Engineer: The target is small ribosomal subunit protein uS5 from Chloroflexota: MVNFDKRNNNEGRQRRGRGNRRRQQMDEDEGPSLIERVVKIRRVSKVVKGGRNLSFNAMVVVGDGNGNVGADLGSASTVPDAIRKATVNAKKTMKHVVLNQDTLTHESVERFSGARVLLRPAAPGTGVIAGGGVRAVMEAVGVKDVLSKTFGSHNTINIVKCTLKAMYAMRDPKTEFNRRRQLSTNNNDSEATV

The starting antibody Fv, with heavy (HC) and light (LC) chains each numbered sequentially, is: VH: EVQLVESGGGLVKPGGSLRLSCAASGYTITDYNIHWVRQAPGKGLEWIGYIIPSNGYTHYNEKFKTRFTISVDKAKNSAYLQMNSLRAEDTAVYYCTRLISLLRAFAYWGQGTLVTVSS VL: DIQMTQSPSSLSASVGDRVTITCRASEDLILRLAWYQQKPGKVPKLLIYDASSLHTGVPSRFSGTGSGTDYTLTISSLQPEDVATYFCQQNNAQSRTFGQGTKLEIK

The predicted pose of the binder on its target:
């Protein structure tokens, strides 16, 4: 970056703030701890004049173990920086998922970019029966018992995104049951039978 | 300055129970995760589990999850390790430790408290 | 759980020697590995995080390398105060695991 006149705007804090001072402050604290799992690193070669440049993409899953979970990508010229960017991005995507204690509320099947993921509730003590991408999401969200199966694409990034899609579709069965009973009562009041 | 001080170790008979304390000072305990690690005399380090104090989430090494429980008392700025059904092989120095989140590594260690399980 | 195997279990070396300790994991750690030093009678001290990053205050004779499942701690010129047990520890999984340790002694 050769242009320095943007100091007062959205200046490149990531460039200036990456110096020794930022590293030392990061050693102290950055706020509440989360469950963080790096699920994929990819090397990316770009052809530029005179040769190749390497960069890295990282996929990171984050969660609080209590229903809040997110994931995202980050890119940088080094692996540690790619992971750091991915972690920051993933935190911004966190959404709450309704759980049934240590398991899912119901079965869910979703698709994303050729990946298909099936998730099923499981009894206490079953554990997380999942491959790496699905497992990372389950652990971050706080699911301790689940059965899963993946189909189609084995791309870990797509599997993580697909798993999140399936998790974000979860509903509370008790709330859903009560809502249906309430609607049925309204429609069938005249049929209030013994 | 950040300090962690373990206490509550001592001699206990096999089958007994003991609760260890980890008093945090220099920060609010709900801001960071607390891990427990043990070391048998002359042996290596063994990770036990951790707690997210702000929401009570815990995760344990499978070896211990049926006998050991980690908890927090926010008012006392302290974490606890409840150990039940103790065995001779649980004899160890027990540490509480705090990781620095961005390093994902244990940078703050207490001094440890010795638990001896013997008849 | 991710299994962590250190080698050697112990070694003796002379002051000034280059010392190498290795750590092998049962799965790819994606550089999420730390090294700790524990001097006799003391608590563990963080040396290296993210496989190769030196923690604040650690002498530059310590370095870490590796990727995937294989990681190495190197002491470029052994000093008398480096007598300790060294542990690797993976932090890629939520359940942390330590290597069994490597005792380092001066001949």

Analyst: All structures and outcomes here are computed predictions, not measurements.

Engineer: What happens with glutamate in place of HC Asn33, a CDR-H1 residue that rests against target Ser33?

Analyst: It comes out behind the starting design in the prediction, so the start remains our baseline. The variant has no reliable placement on the target, which leaves its contacts unknown. The extra length or the charge may fit poorly beside that serine.

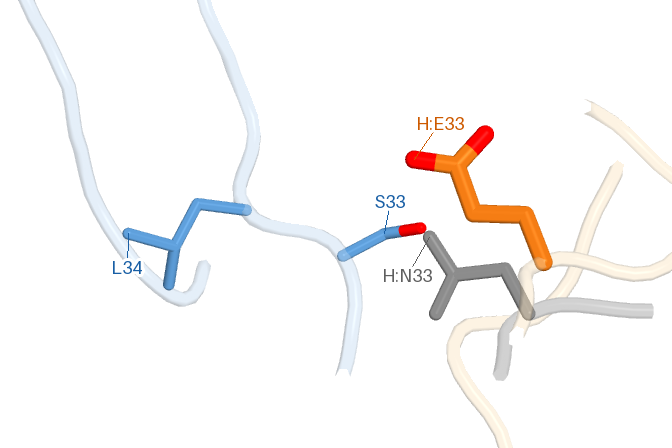
Glutamate (orange) in place of HC Asn33 (gray), with target Ser33 and Leu34 in blue. The close-ups each come from a single predicted structure, whose polar contacts are dashed; some don't hold up in repeat predictions, and the text doesn't count them.

Engineer: And glutamate in place of HC Tyr57, in CDR-H2? The tyrosine lies against target Ile35 and Gly65.

Analyst: That is predicted to bind far worse, with no dependable pose. An aromatic ring offers a broad face to an isoleucine and a glycine's exposed backbone, and a flexible, charged side chain is probably a poor substitute.

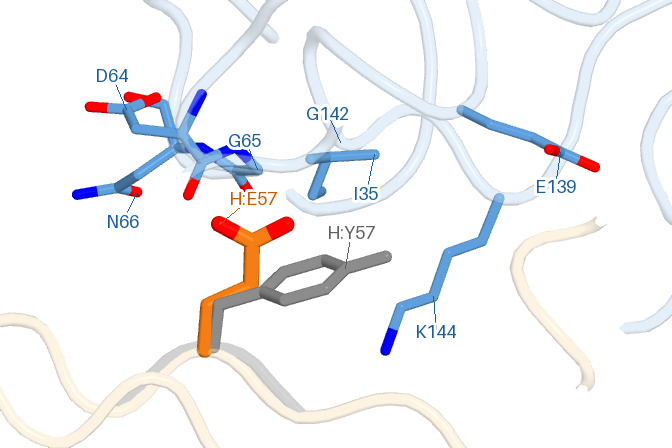
Glutamate in place of HC Tyr57, overlaid on the baseline pose, with target residues including Ile35, Asp64 and Gly65.

Engineer: The next trial puts aspartate in place of HC Asn55 and phenylalanine in place of LC Leu31. The asparagine, in CDR-H2, hydrogen-bonds to the backbone of target Asp64, and the leucine, in CDR-L1, touches target Val79.

Analyst: The pair falls far behind in the prediction, and its placement is uncertain. Aspartate lacks the amide's hydrogen-bond donor and brings negative charge toward an acidic residue, while phenylalanine may crowd the valine. Either edit could be responsible.

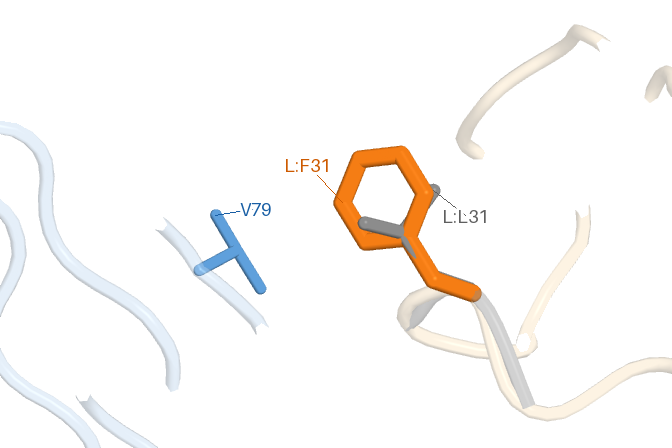
Phenylalanine in place of LC Leu31, overlaid on the baseline pose, with target Val79.

Engineer: What about phenylalanine in place of that same HC Asn55, with leucine in place of HC Thr58, which grazes target Lys144 from CDR-H2?

Analyst: Predicted binding is much worse, and no clear pose emerges. A phenyl ring cannot keep the hydrogen bond to target Asp64, a plausible cost, though the leucine's share cannot be separated.

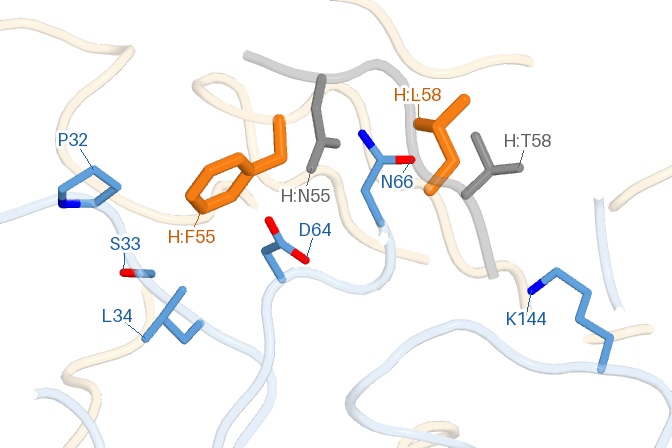
Phenylalanine in place of HC Asn55 and leucine in place of HC Thr58, with target residues including Asp64 and Lys144.

Engineer: Back beside target Ser33, how does tyrosine in place of HC Asn33 fare?

Analyst: It comes out far behind in the prediction, without a trustworthy pose. Both an acid and an aromatic lose here, which suggests that the site prefers a compact, neutral amide.

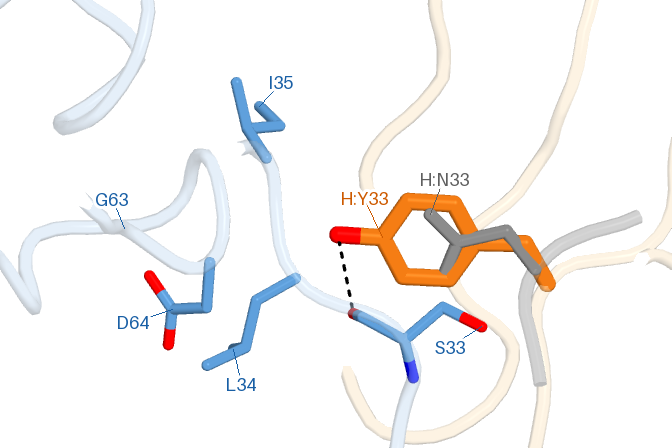
Tyrosine in place of HC Asn33, with target residues including Ser33, Leu34 and Ile35.

Engineer: Now take lysine in place of HC Asp31 and glutamine in place of LC Asn92. The aspartate, in CDR-H1, skims target Gly31, Pro32 and Ser33. The asparagine, in CDR-L3, leans on target Arg37 and hydrogen-bonds to it through its own backbone.

Analyst: This design is predicted to bind better, and both edits enter the baseline. HC Lys31 forms a backbone-to-backbone hydrogen bond with target Ser33. LC Gln92 keeps the bond to target Arg37 and adds one to the backbone of target Val38, probably because its amide reaches one carbon farther. The trial does not show which edit matters more.

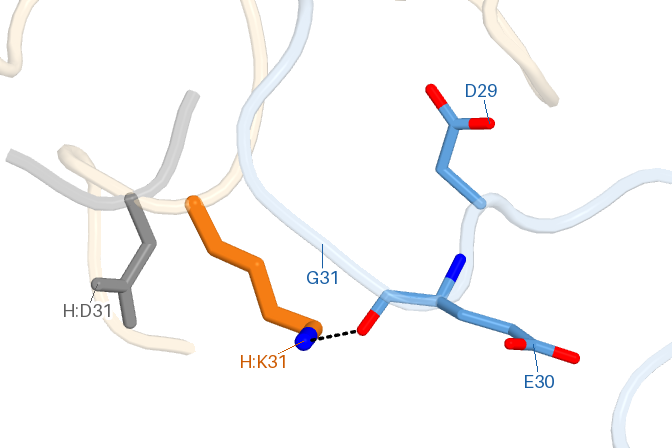
Lysine in place of HC Asp31, with target Asp29, Glu30 and Gly31.

Engineer: What about tyrosine in place of LC Ser53, with serine in place of LC Asn91? The old serine, in CDR-L2, just reaches target Pro80, and the asparagine, in CDR-L3, has no consistent contact.

Analyst: Together they come out ahead in the prediction and are carried forward. LC Tyr53 lies across target Thr78, Val79 and Pro80 and hydrogen-bonds to the valine's backbone, while LC Ser91 has no lasting contact. The pose shifts, and HC Tyr32 trades contact with target Asp29 for a hydrogen bond to the backbone of target Asp27. A ring with a hydroxyl seems well suited to the start of the target's helix, although the serine could help indirectly.

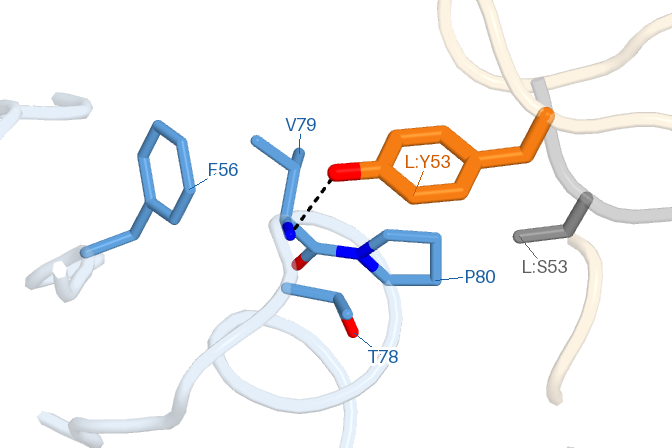
Tyrosine in place of LC Ser53, with target Phe56, Thr78, Val79 and Pro80.

Engineer: How about valine in place of HC Ser54, which brushes target Pro32 from CDR-H2?

Analyst: The prediction is about level, so the baseline stays. Valine meets the proline just as lightly, apparently burying too little of its nonpolar surface to matter.

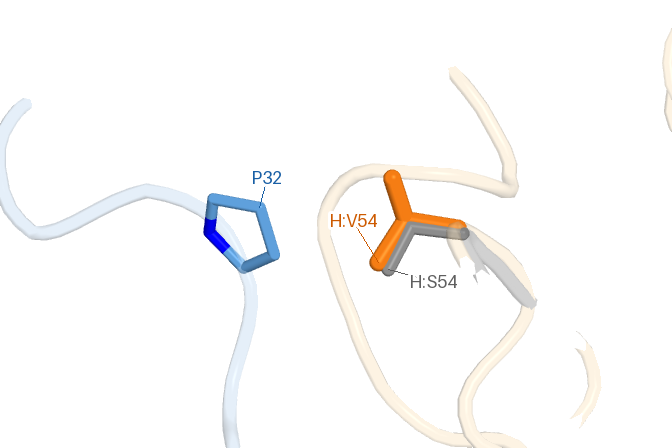
Valine in place of HC Ser54, with target Pro32.

Engineer: Next come arginine in place of HC Tyr50 and histidine in place of LC Arg32. The tyrosine, in CDR-H2, grazes target Ile35, and the old arginine, in CDR-L1, rests on target Val38 and Ile83.

Analyst: The combination is predicted to bind far worse, and its contacts cannot be read reliably. Histidine may lack the reach of arginine's long stem over those nonpolar residues, or a charge may be unwelcome where the tyrosine sits.

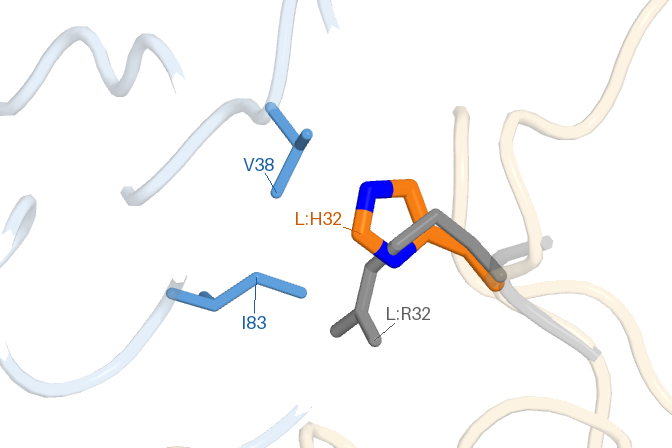
Histidine in place of LC Arg32, overlaid on the baseline pose, with target Val38 and Ile83.

Engineer: And arginine in place of HC Asn55, the partner of target Asp64, with lysine in place of LC Asp50? That CDR-L2 aspartate touches target Val79 and Pro80.

Analyst: They land far behind in the prediction, with no settled pose. Arginine near an aspartate sounds attractive, but the existing bond is to the target's backbone and may need a short side chain. Acidic, aromatic and basic replacements of HC Asn55 all accompany large losses, though always with a second edit, here a charge reversal.

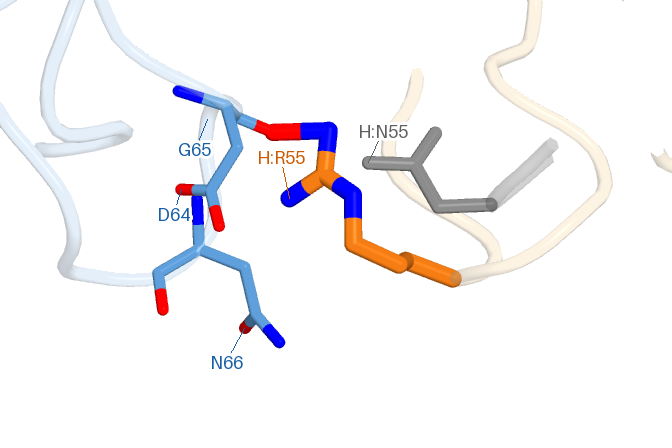
Arginine in place of HC Asn55, with target Asp64, Gly65 and Asn66.

Engineer: What does valine in place of HC Ile52 do? The isoleucine, in CDR-H2, sits against target Leu34.

Analyst: Predicted binding is essentially unchanged, and the edit is not kept. The shorter valine only skims target Ser33, Leu34 and Ile35. As the pose shifts, HC Leu102 gains contact with target Thr87 and HC Tyr32 loses its bond to target Asp27, so gains and losses may cancel.

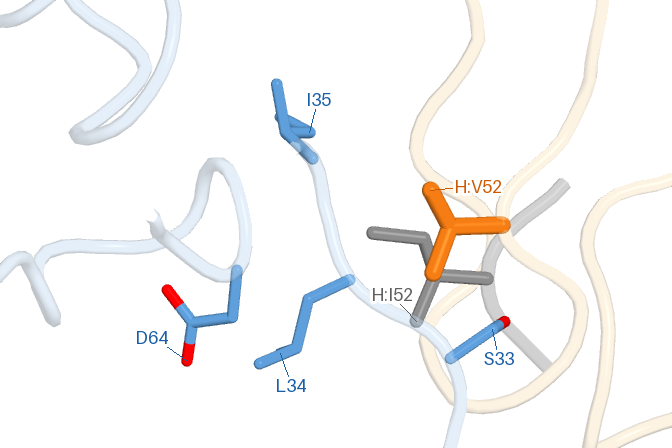
Valine in place of HC Ile52, with target Ser33, Leu34, Ile35 and Asp64.

Engineer: And valine in place of HC Arg98, a CDR-H3 residue without a regular partner on the target?

Analyst: It roughly ties in the prediction, leaving the baseline as it is. Valine finds no partner either. The pose moves and HC Tyr32 again loses its bond to target Asp27, which suggests that this bond contributes little.

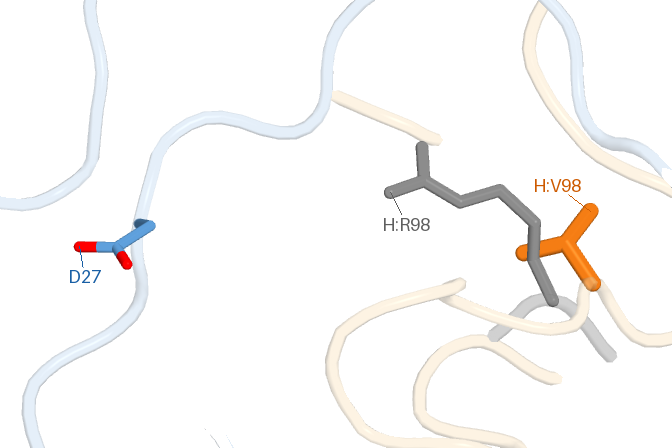
Valine in place of HC Arg98, with target Asp27.

Engineer: What about isoleucine in place of HC Tyr50 on its own, given the tyrosine's light touch on target Ile35?

Analyst: It is predicted to bind far worse. The isoleucine makes no stable contact, and the pose shifts. Losing so faint a contact hardly explains the drop, so the ring may instead support the neighbouring binding loops.

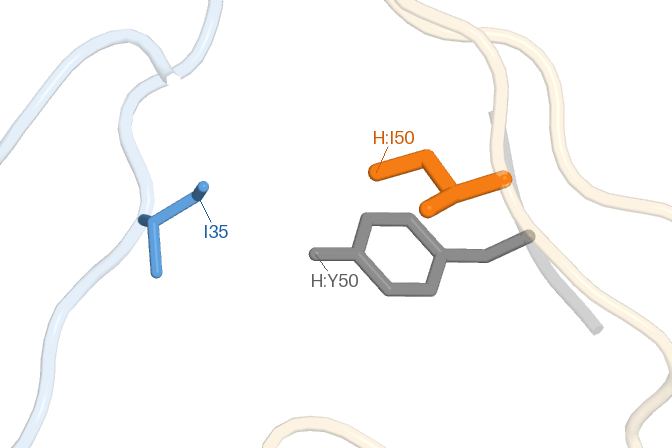
Isoleucine in place of HC Tyr50, with target Ile35.

Engineer: Then take glycine in place of HC Tyr50 and alanine in place of HC Ser54, the residues grazing target Ile35 and Pro32, respectively.

Analyst: The prediction puts this far behind. Neither new residue holds a target contact, the pose moves, and HC Tyr32 loses its bond to target Asp27. Since valine is tolerated at HC position 54 and every variant lacking HC Tyr50 fares badly, the missing ring is the likelier cause.

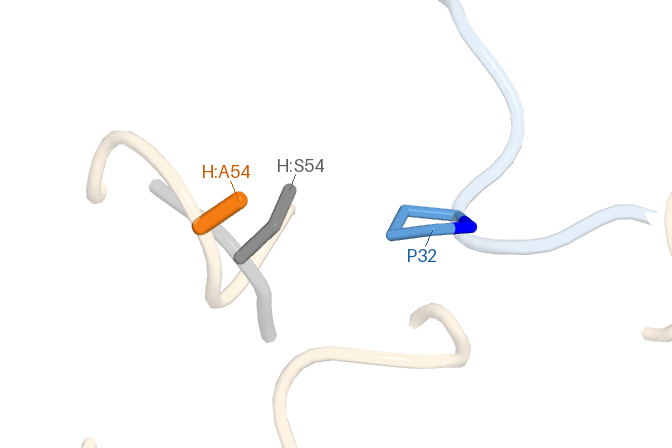
Alanine in place of HC Ser54, with target Pro32.

Engineer: How does glutamate in place of HC Phe106 fare? That CDR-H3 phenylalanine has no persistent contact with the target.

Analyst: It comes out ahead in the prediction and joins the baseline. Glutamate has no persistent contact either, but the pose shifts. HC Thr30 gains a backbone-to-backbone hydrogen bond with target Ser33. HC Leu102 bonds through its backbone to target Glu36 and settles against target Val38, while HC Tyr32 loses its bond to target Asp27. The benefit appears indirect, perhaps through a change in how CDR-H3 sits, and the contacts do not explain why glutamate brings it about.

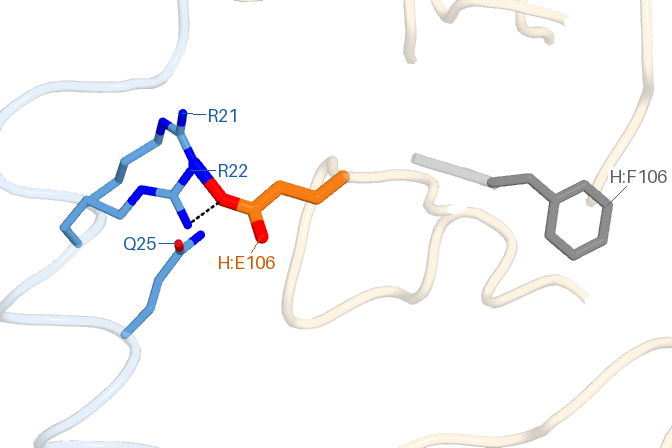
Glutamate in place of HC Phe106, with the earlier binder overlaid on the new pose and target Arg21, Arg22 and Gln25 drawn.

Engineer: Which design is best overall?

Analyst: The one carrying HC Lys31 and Glu106 with LC Tyr53, Ser91 and Gln92. It is predicted to bind far better than the start, with a confidently modelled interface. Its sequence is: VH: EVQLVESGGGLVKPGGSLRLSCAASGYTITKYNIHWVRQAPGKGLEWIGYIIPSNGYTHYNEKFKTRFTISVDKAKNSAYLQMNSLRAEDTAVYYCTRLISLLRAEAYWGQGTLVTVSS VL: DIQMTQSPSSLSASVGDRVTITCRASEDLILRLAWYQQKPGKVPKLLIYDASYLHTGVPSRFSGTGSGTDYTLTISSLQPEDVATYFCQQSQAQSRTFGQGTKLEIK

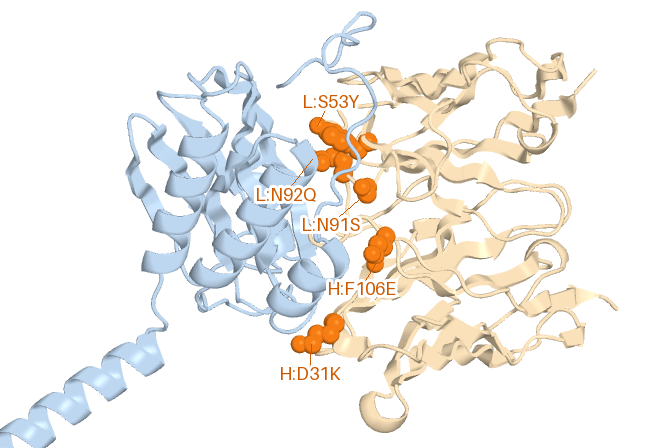
The whole final complex, with the target pale blue, the binder pale orange and side chains that differ from the start as orange spheres.

Engineer: So what does this target want from a binder?

Analyst: The predictions favor hydrogen bonds to its backbone, flanked by nonpolar contact. Neutral amides suit the first job: in the final design, HC Asn33 bonds to the backbone of target Leu34, HC Asn55 to that of Asp64, and LC Gln92 to that of Val38.

Aliphatic side chains supply much of the packing. HC Leu102 spans target Glu36 to Val38, Val60, Ile83 and Thr87. HC Ile52 covers target Leu34 and Ile35, and LC Ile30 and Leu31 together cover target Val39, Ile41 and Val79. Tyrosines are favored at HC position 57, against target Ile35 and Gly65, at HC position 50, probably as support, and apparently at LC position 53, over target Thr78 to Pro80.

The predictions argue against removing either of those HC rings or putting a bulky or acidic residue at HC position 33. Replacing HC Asn55 or LC Leu31, Arg32 or Asp50 also looks risky, though that evidence comes only from paired edits.